A protein surface that mixes acidic side chains with aromatic ones poses an awkward problem: a binder has to cover the rings without stranding charged groups away from water. Our target, a sigma factor-like helix-turn-helix DNA-binding protein from Bacillota, presents such a surface, mostly on helices.

Target sequence: MEETVQIGLLYEVYGFMLTETQRALCEAYYYDDLSLSEIAEWRKISKQAVSIQLSRAVEKMNLFESHLGLLETEQCAKETLPLLAHAVESLPEEEALPARRALKRLSASLSRTRDVKDTHLPHTPERER

Starting binder, a 120-residue nanobody: EVQVVESGGGLVQPGGSLRLSCAASGFSFSNRITTMGWYRQAPGNQHERVAIIYSGGYTYYPDSVKGRFTISRDNAKNTGYLQMNSLKSEDTAVYYCAARLWRLGRQAYWGQGTQVTVSS

Here is the predicted structure of the unmutated complex.
Amino acid sequence: MEETVQIGLLYEVYGFMLTETQRALCEAYYYDDLSLSEIAEWRKISKQAVSIQLSRAVEKMNLFESHLGLLETEQCAKETLPLLAHAVESLPEEEALPARRALKRLSASLSRTRDVKDTHLPHTPERER
Amino acid sequence: EVQVVESGGGLVQPGGSLRLSCAASGFSFSNRITTMGWYRQAPGNQHERVAIIYSGGYTYYPDSVKGRFTISRDNAKNTGYLQMNSLKSEDTAVYYCAARLWRLGRQAYWGQGTQVTVSS
Repeated sequence: MEETVQIGLLYEVYGFMLTETQRALCEAYYYDDLSLSEIAEWRKISKQAVSIQLSRAVEKMNLFESHLGLLETEQCAKETLPLLAHAVESLPEEEALPARRALKRLSASLSRTRDVKDTHLPHTPERER
Repeated sequence: EVQVVESGGGLVQPGGSLRLSCAASGFSFSNRITTMGWYRQAPGNQHERVAIIYSGGYTYYPDSVKGRFTISRDNAKNTGYLQMNSLKSEDTAVYYCAARLWRLGRQAYWGQGTQVTVSS
């Protein structure tokens, strides 16, 4: 998987845990395709400082993934849930109904977790430091 | 399903001001806007970035508009704004809003555009 694509996926899950500055740099570089030189001029810092701050942001998100595995879980669910749903179609109706309900519950739970990260945190990714 | 709609364009004299609005809709609460930006295109030219506001509130402007244009956003309304002051004839263009949202990838959702004409 291309590194830029992987970092974009990490950012969608963990970006809310970055500082406002780190988020702006990640979005400018990975989403808007601004060059390191353009970002450096914009932020009035060196290209090396931009590169270091981006690396620290990525390292932070990789650290969270190494402990939480939320991106891996999401990708696994994305690959496996459709296969299970298809297999359920082959079951007798008596067994299929509760299996469909279980899959619906699991899918809904994973989508909510993926969207917000966890239900016990008090604030969204827009929280300031 | 995600919709982005611009408004506020029109005809103005040089030195005048306009305020553009960009309303984004058709997404769930968890798909909050990450970036919102304004781009413009005059006939015969390529698209030009005009102003970008990032999820952290930082703003980016190219030199051609810096000091004259201000981008802002109201996250509660999912709406962005572009305040354009000290308008010049070279600002004449179709202005497009683009938004990116959490969990919808890096794809930008574009509006239809709003015409801004600066002429005496």

Structures and binding changes here are all computed, and none has been measured. Each step compares one mutation with the parent sequence, meaning the best design so far. Numbering is sequential along each chain, with no antibody scheme.

## Step 1: R100E

Q: Is the R100E variant likely to gain or lose affinity?

A: It is predicted to lose affinity. In the binder's CDR3 loop, Arg100 forms a salt bridge with target Asp32, rests against Tyr31 and hydrogen-bonds to that tyrosine's backbone. Glutamate yields no reliable binding pose, plausibly because it puts one negative charge beside another.

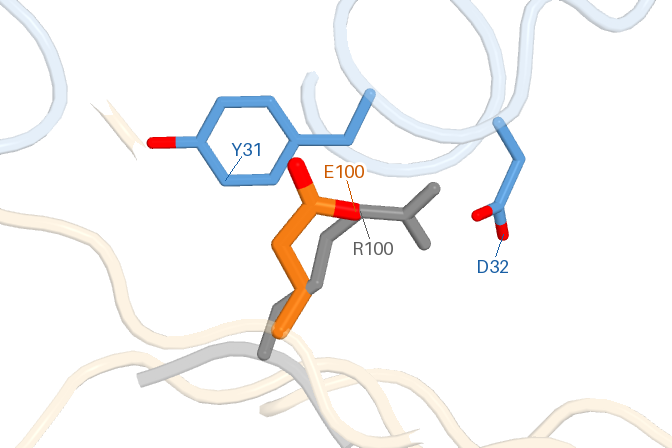
R100E overlaid on the parent's pose, with the old side chain gray, the new one orange, and target Tyr31 and Asp32 blue. Here and below, any dashes link polar atoms that lie close in one sampled model; some don't hold up in repeat predictions, and the text doesn't count them.

## Step 2: Y58S

Q: How would binding shift with Y58S?

A: It is expected to hold level. CDR2's Tyr58 lies against target Glu20, Thr21, Ala24, Trp42 and Arg43, hydrogen-bonding to Thr21. Serine keeps the Trp42 contact as the binder repositions, while binder Tyr54 leaves Ala24. A new hydrogen bond from serine to Arg43 may offset the losses. Without a gain, the parent sequence stays.

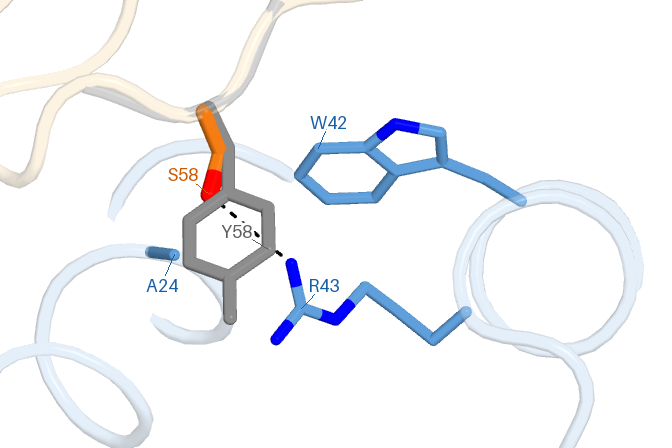
Y58S in the variant's pose, with target Ala24, Trp42 and Arg43.

## Step 3: Y60T

Q: True or false: the Y60T variant and the parent sequence bind about equally?

A: False; predicted binding is worse. Tyr60 in CDR2 sits against target Leu34 and Trp42. Threonine is probably too short to cover this hydrophobic pair, though the variant cannot be placed with confidence.

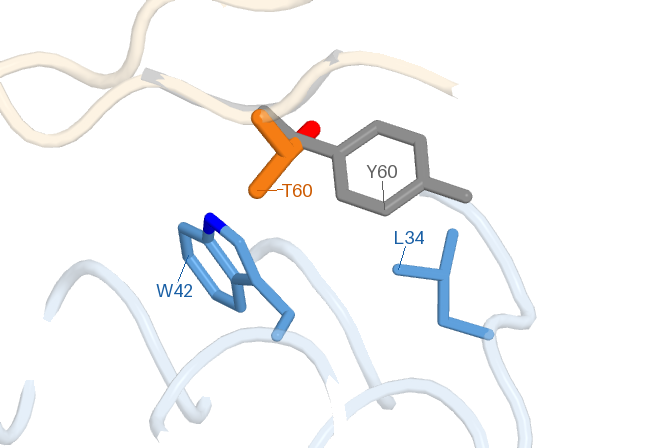
Y60T overlaid on the parent's pose, with target Leu34 and Trp42.

## Step 4: Y54K

Q: How does the Y54K variant compare with the parent sequence?

A: It is predicted to bind more weakly. CDR2's Tyr54 nestles among target Ala24, Glu27, Ala28 and Trp42 and hydrogen-bonds to Asp32. With lysine, the pose is uncertain. Despite the nearby acids, a flexible, charged chain seems a poor substitute for the ring.

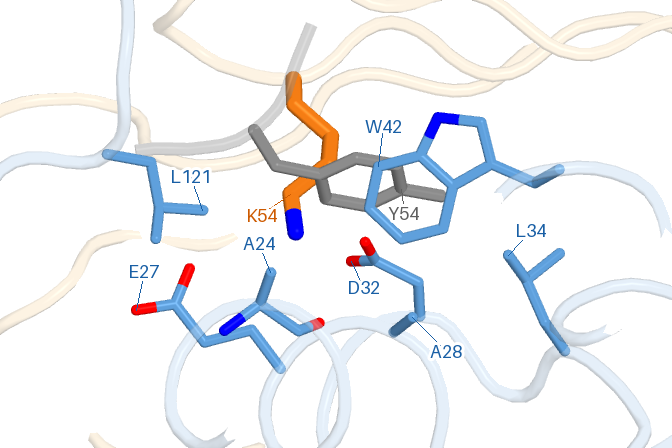
Y54K among target Ala24, Glu27, Ala28, Asp32 and Trp42.

## Step 5: T34L

Q: Does binding go down after T34L?

A: No, predicted binding goes up. CDR1's Thr34 only grazes target Glu27, whereas leucine settles against both Glu27 and Tyr31. The longer nonpolar chain probably fills space that threonine leaves open. T34L joins the parent sequence.

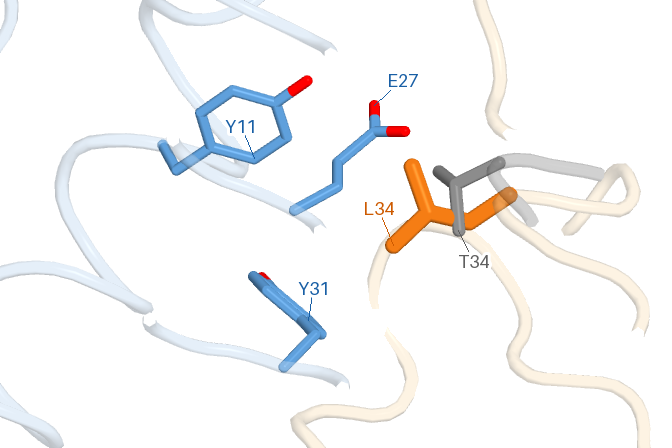
T34L with target Tyr11, Glu27 and Tyr31.

## Step 6: S55H

Q: Does S55H improve complementarity at the interface?

A: No, predicted binding is far worse. Ser55 in CDR2 hydrogen-bonds to target Glu27 through both backbone and side chain. Histidine gives no dependable pose, and its ring may be too bulky for that close arrangement.

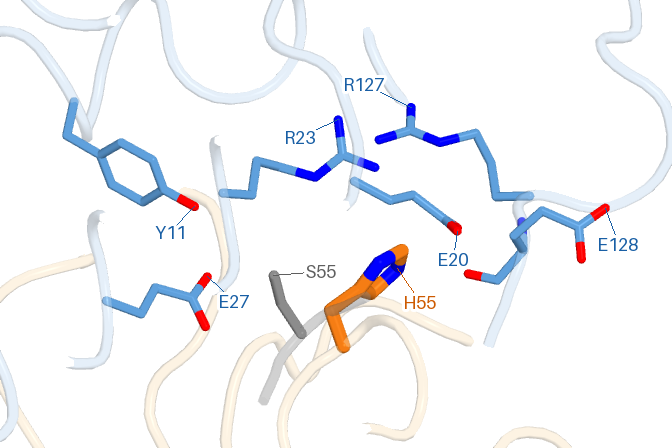
S55H with target Tyr11, Glu20, Arg23 and Glu27.

## Step 7: S55N

Q: Should we expect S55N to raise or lower affinity?

A: Computed affinity falls. The binder moves, asparagine merely brushes target Glu20 and Arg23, and the hydrogen bonds to Glu27 disappear. Binder Thr35 loses its Glu27 contact too. Even a modestly larger polar side chain appears unable to reproduce serine's geometry.

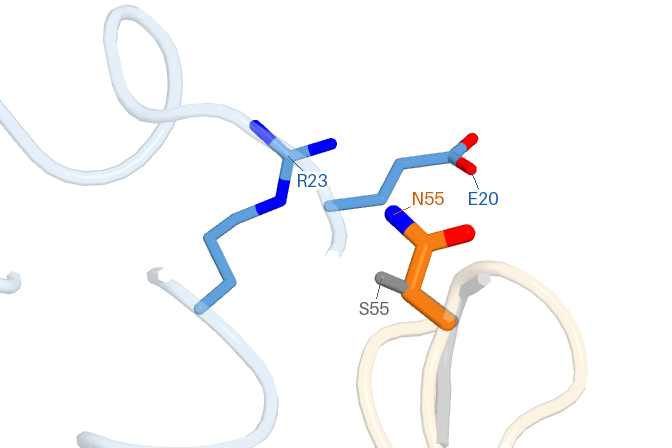
S55N in the variant's pose, with target Glu20 and Arg23.

## Step 8: W102H

Q: What would W102H do to binding?

A: It is expected to weaken it. CDR3's Trp102 leans on target Tyr11, while histidine, in an altered pose, just skims Phe16. Binder His47, Leu104 and Trp110 pick up target Pro125, Arg114 and Leu121 respectively, but these contacts apparently cannot replace the large indole ring.

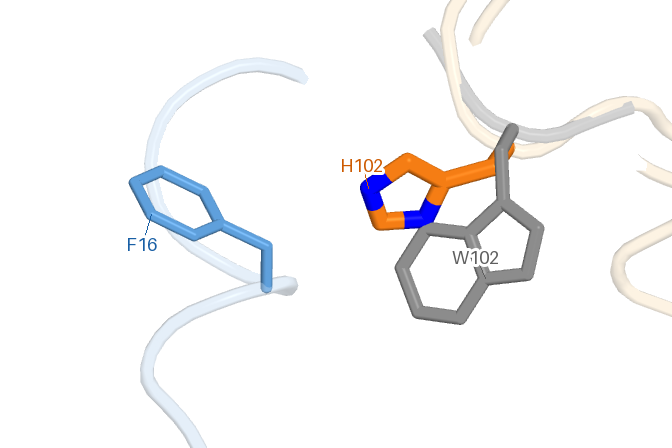
W102H in the variant's pose, with target Phe16.

## Step 9: R32H

Q: True or false: R32H leaves binding about where it is?

A: True, as modelled. Although the pose changes, neither arginine nor histidine at this CDR1 position keeps a consistent hold on the target. The parent sequence retains Arg32.

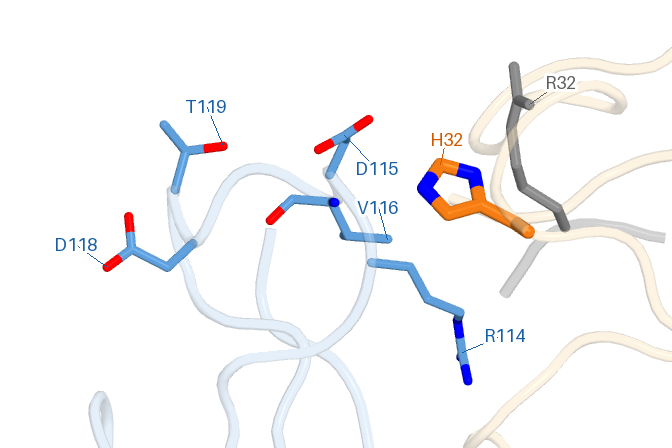
R32H with target Arg114, Asp115 and Asp118.

## Step 10: Y54F

Q: How does the Y54F variant bind relative to the parent sequence?

A: It is predicted to bind far more tightly. Phenylalanine preserves the ring's contacts with target Glu27, Ala28 and Trp42 but gives up the hydrogen bond to Asp32. That aspartate now gains a hydrogen bond from binder Thr35 and packing from both Thr35 and Arg100. Removing the hydroxyl may free it for better-placed partners. Y54F joins T34L in the parent sequence.

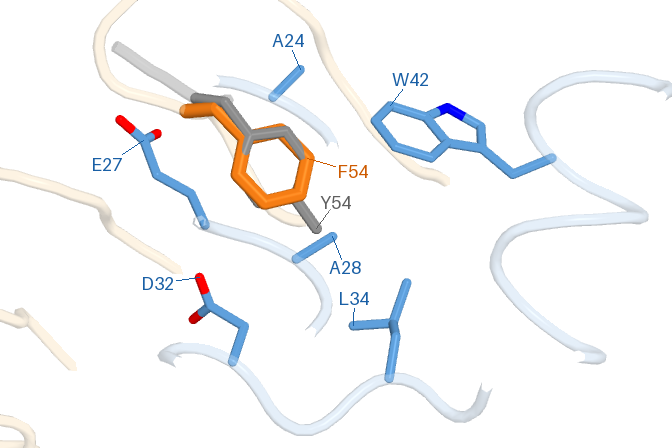
Y54F among target Glu27, Ala28, Asp32 and Trp42.

## Step 11: R100G

Q: Does binding drop after R100G?

A: Yes, predicted binding drops. Glycine has no side chain to sustain the salt bridge to target Asp32 or the contacts with Tyr31, and the binder shifts. Together with R100E, this suggests that arginine's own interactions matter, beyond simply avoiding repulsion.

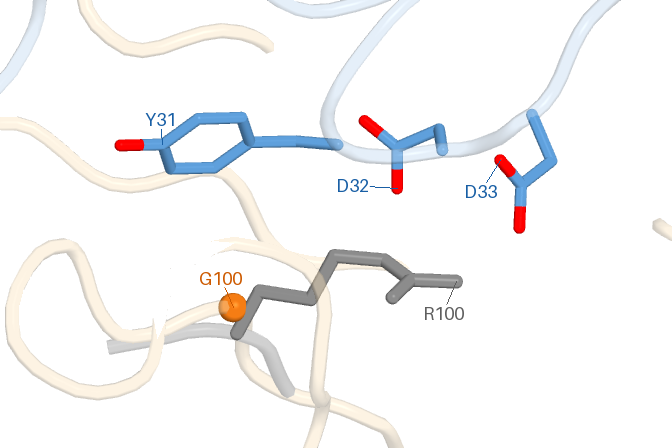
R100G with target Tyr31, Asp32 and Asp33.

## Step 12: S28T

Q: Does S28T give a better fit to the target?

A: No, computed binding is about unchanged. Neither side chain at this CDR1 position makes lasting contact, so the extra methyl group probably has nothing to act on. The mutation is not kept.

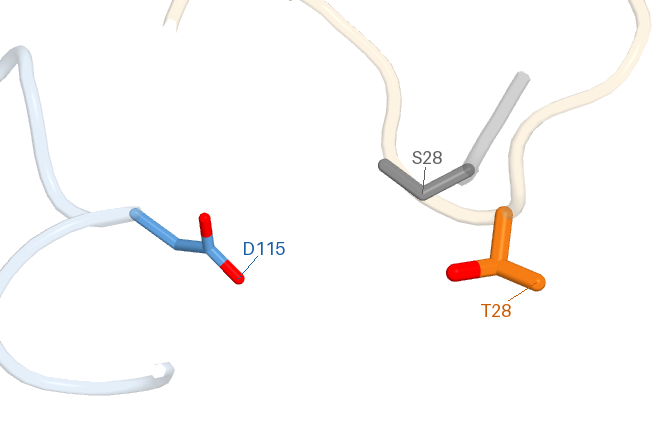
S28T with target Asp115.

## Step 13: I52R

Q: Is affinity likely to rise or fall with I52R?

A: It is predicted to fall sharply. CDR2's Ile52 touches target Asp32, and arginine adds a salt bridge to that contact. But the pose moves, and binder Arg100, Trp102 and Arg106 lose their packing against target Asp32, Glu12 and Thr4 respectively. Accommodating the long side chain seems to cost much more than the charge pair earns.

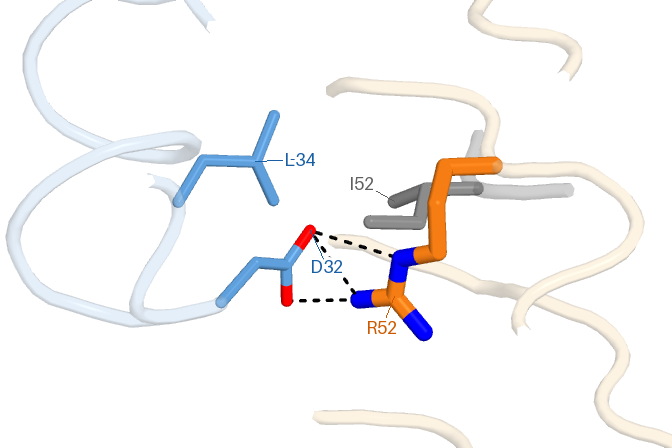
I52R with target Asp32 and Leu34.

## Step 14: N31H

Q: How would binding respond to N31H?

A: It is expected to stay about level. CDR1's Asn31 has only a glancing contact with target Asp118, and histidine finds no regular partner, so little seems to be at stake. Asn31 stays.

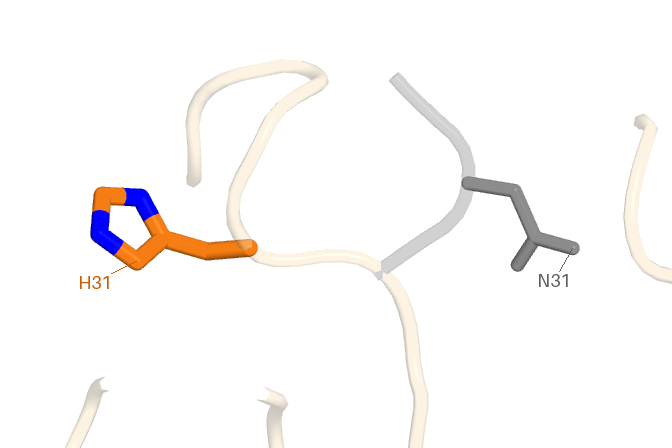
N31H, with the parent binder overlaid on the variant's pose.

## Step 15: R103W

Q: True or false: the R103W variant binds about as well as the parent sequence?

A: True, by prediction. CDR3's Arg103 contacts target Glu12 and Arg114 and hydrogen-bonds to the latter's backbone, bringing like charges close together. In a shifted pose, tryptophan lies against target Glu12 and Arg112, and its backbone hydrogen-bonds to Glu12. The gains and losses may cancel, and Arg103 is retained.

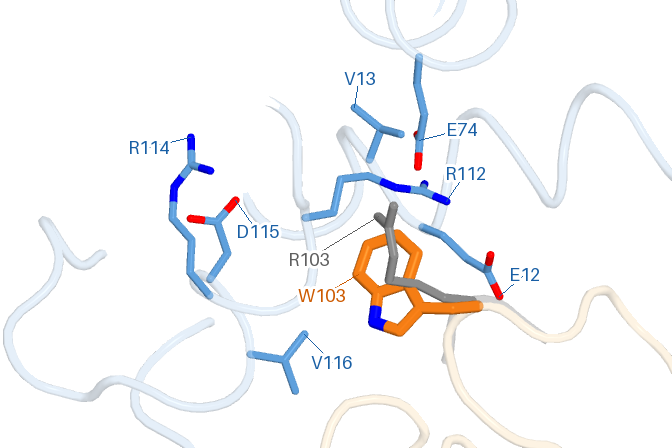
R103W with target Glu12, Arg112 and Arg114.

## Step 16: R106Y

Q: How does binding with R106Y compare with that of the parent sequence?

A: Modelled binding is weaker. Arg106 in CDR3 forms a salt bridge with target Asp33, hydrogen-bonds to the Tyr30 backbone and rests on Thr4 and Tyr31. Tyrosine scarcely reaches target Glu12 and Tyr31, and as the binder moves, its Arg100 loses packing against Asp32. A neutral ring seems ill suited to arginine's polar partners.

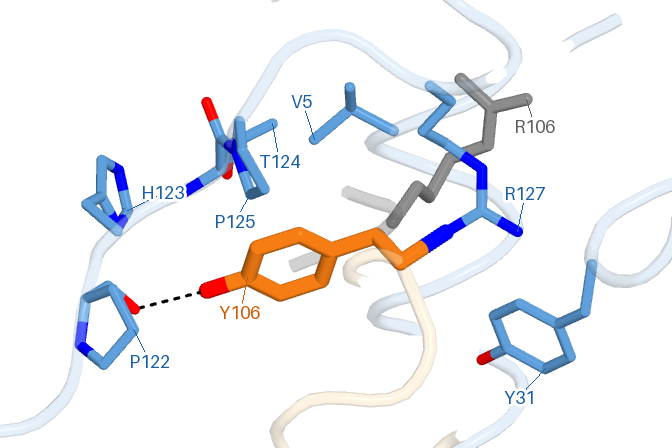
R106Y with target Val5, Tyr31, Pro122 and His123.

## Step 17: L34K

Q: Does binding decline with L34K?

A: Yes, it is predicted to decline. Lysine trades leucine's packing against target Glu27 and Tyr31 for a salt bridge to Glu12 and a hydrogen bond to Tyr31. In the new pose, binder Tyr39 hydrogen-bonds to target Asp32 and binder Phe54 reaches Ala24. However, Asp32 loses its hydrogen bond from binder Thr35 and its packing with Thr35 and Arg100, which probably outweighs those gains.

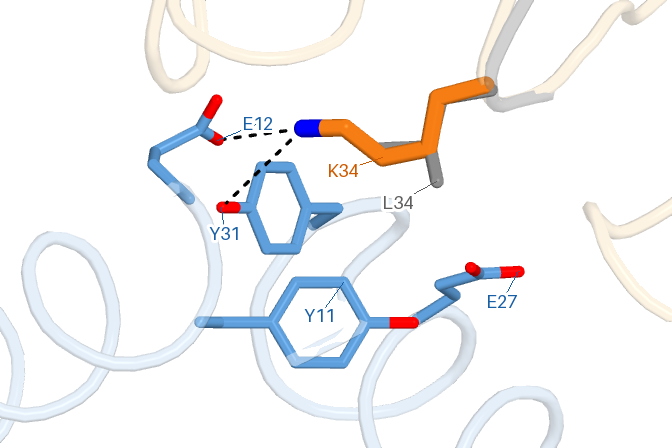
L34K in the variant's pose, with target Tyr11, Glu12, Glu27 and Tyr31.

## What this target wants

The best design in the series carries T34L+Y54F. It is predicted to bind far better than the start, with moderate confidence in the modelled interface.

Final sequence: EVQVVESGGGLVQPGGSLRLSCAASGFSFSNRILTMGWYRQAPGNQHERVAIIFSGGYTYYPDSVKGRFTISRDNAKNTGYLQMNSLKSEDTAVYYCAARLWRLGRQAYWGQGTQVTVSS

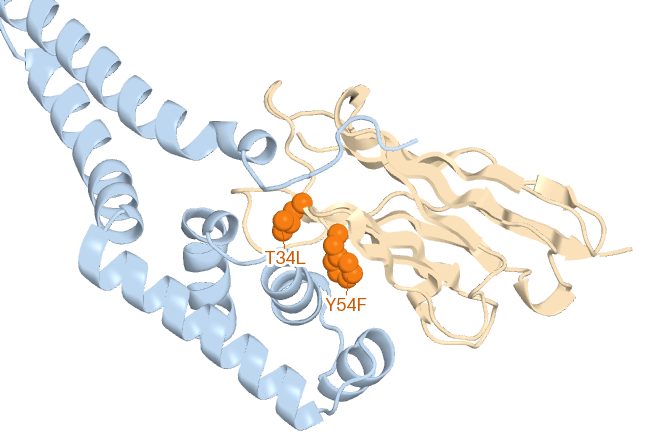
The final complex, with the target pale blue, the binder pale orange, and the binder's Leu34 and Phe54 side chains as orange spheres.

The predictions favor hydrophobic side chains against the target's rings: binder Leu34 on Tyr31, Phe54 and Tyr60 on Trp42, and Trp102 on Tyr11. At binder position 54, a ring without a hydroxyl does best of the side chains tried. The target's acids appear to need precisely placed partners, with a small serine at binder position 55 for Glu27, and arginines at 100 and 106 for Asp32 and Asp33.

Binder positions 28, 31, 32, 58 and 103 each tolerate the one substitution tested. The predictions argue against enlarging Ser55, shrinking Tyr60 or Trp102, and replacing Arg100 or Arg106. They also discourage positive charge at binder positions 34, 52 and 54. Even on this acidic surface, a new salt bridge can accompany weaker predicted binding when the packing around target Asp32 is disturbed.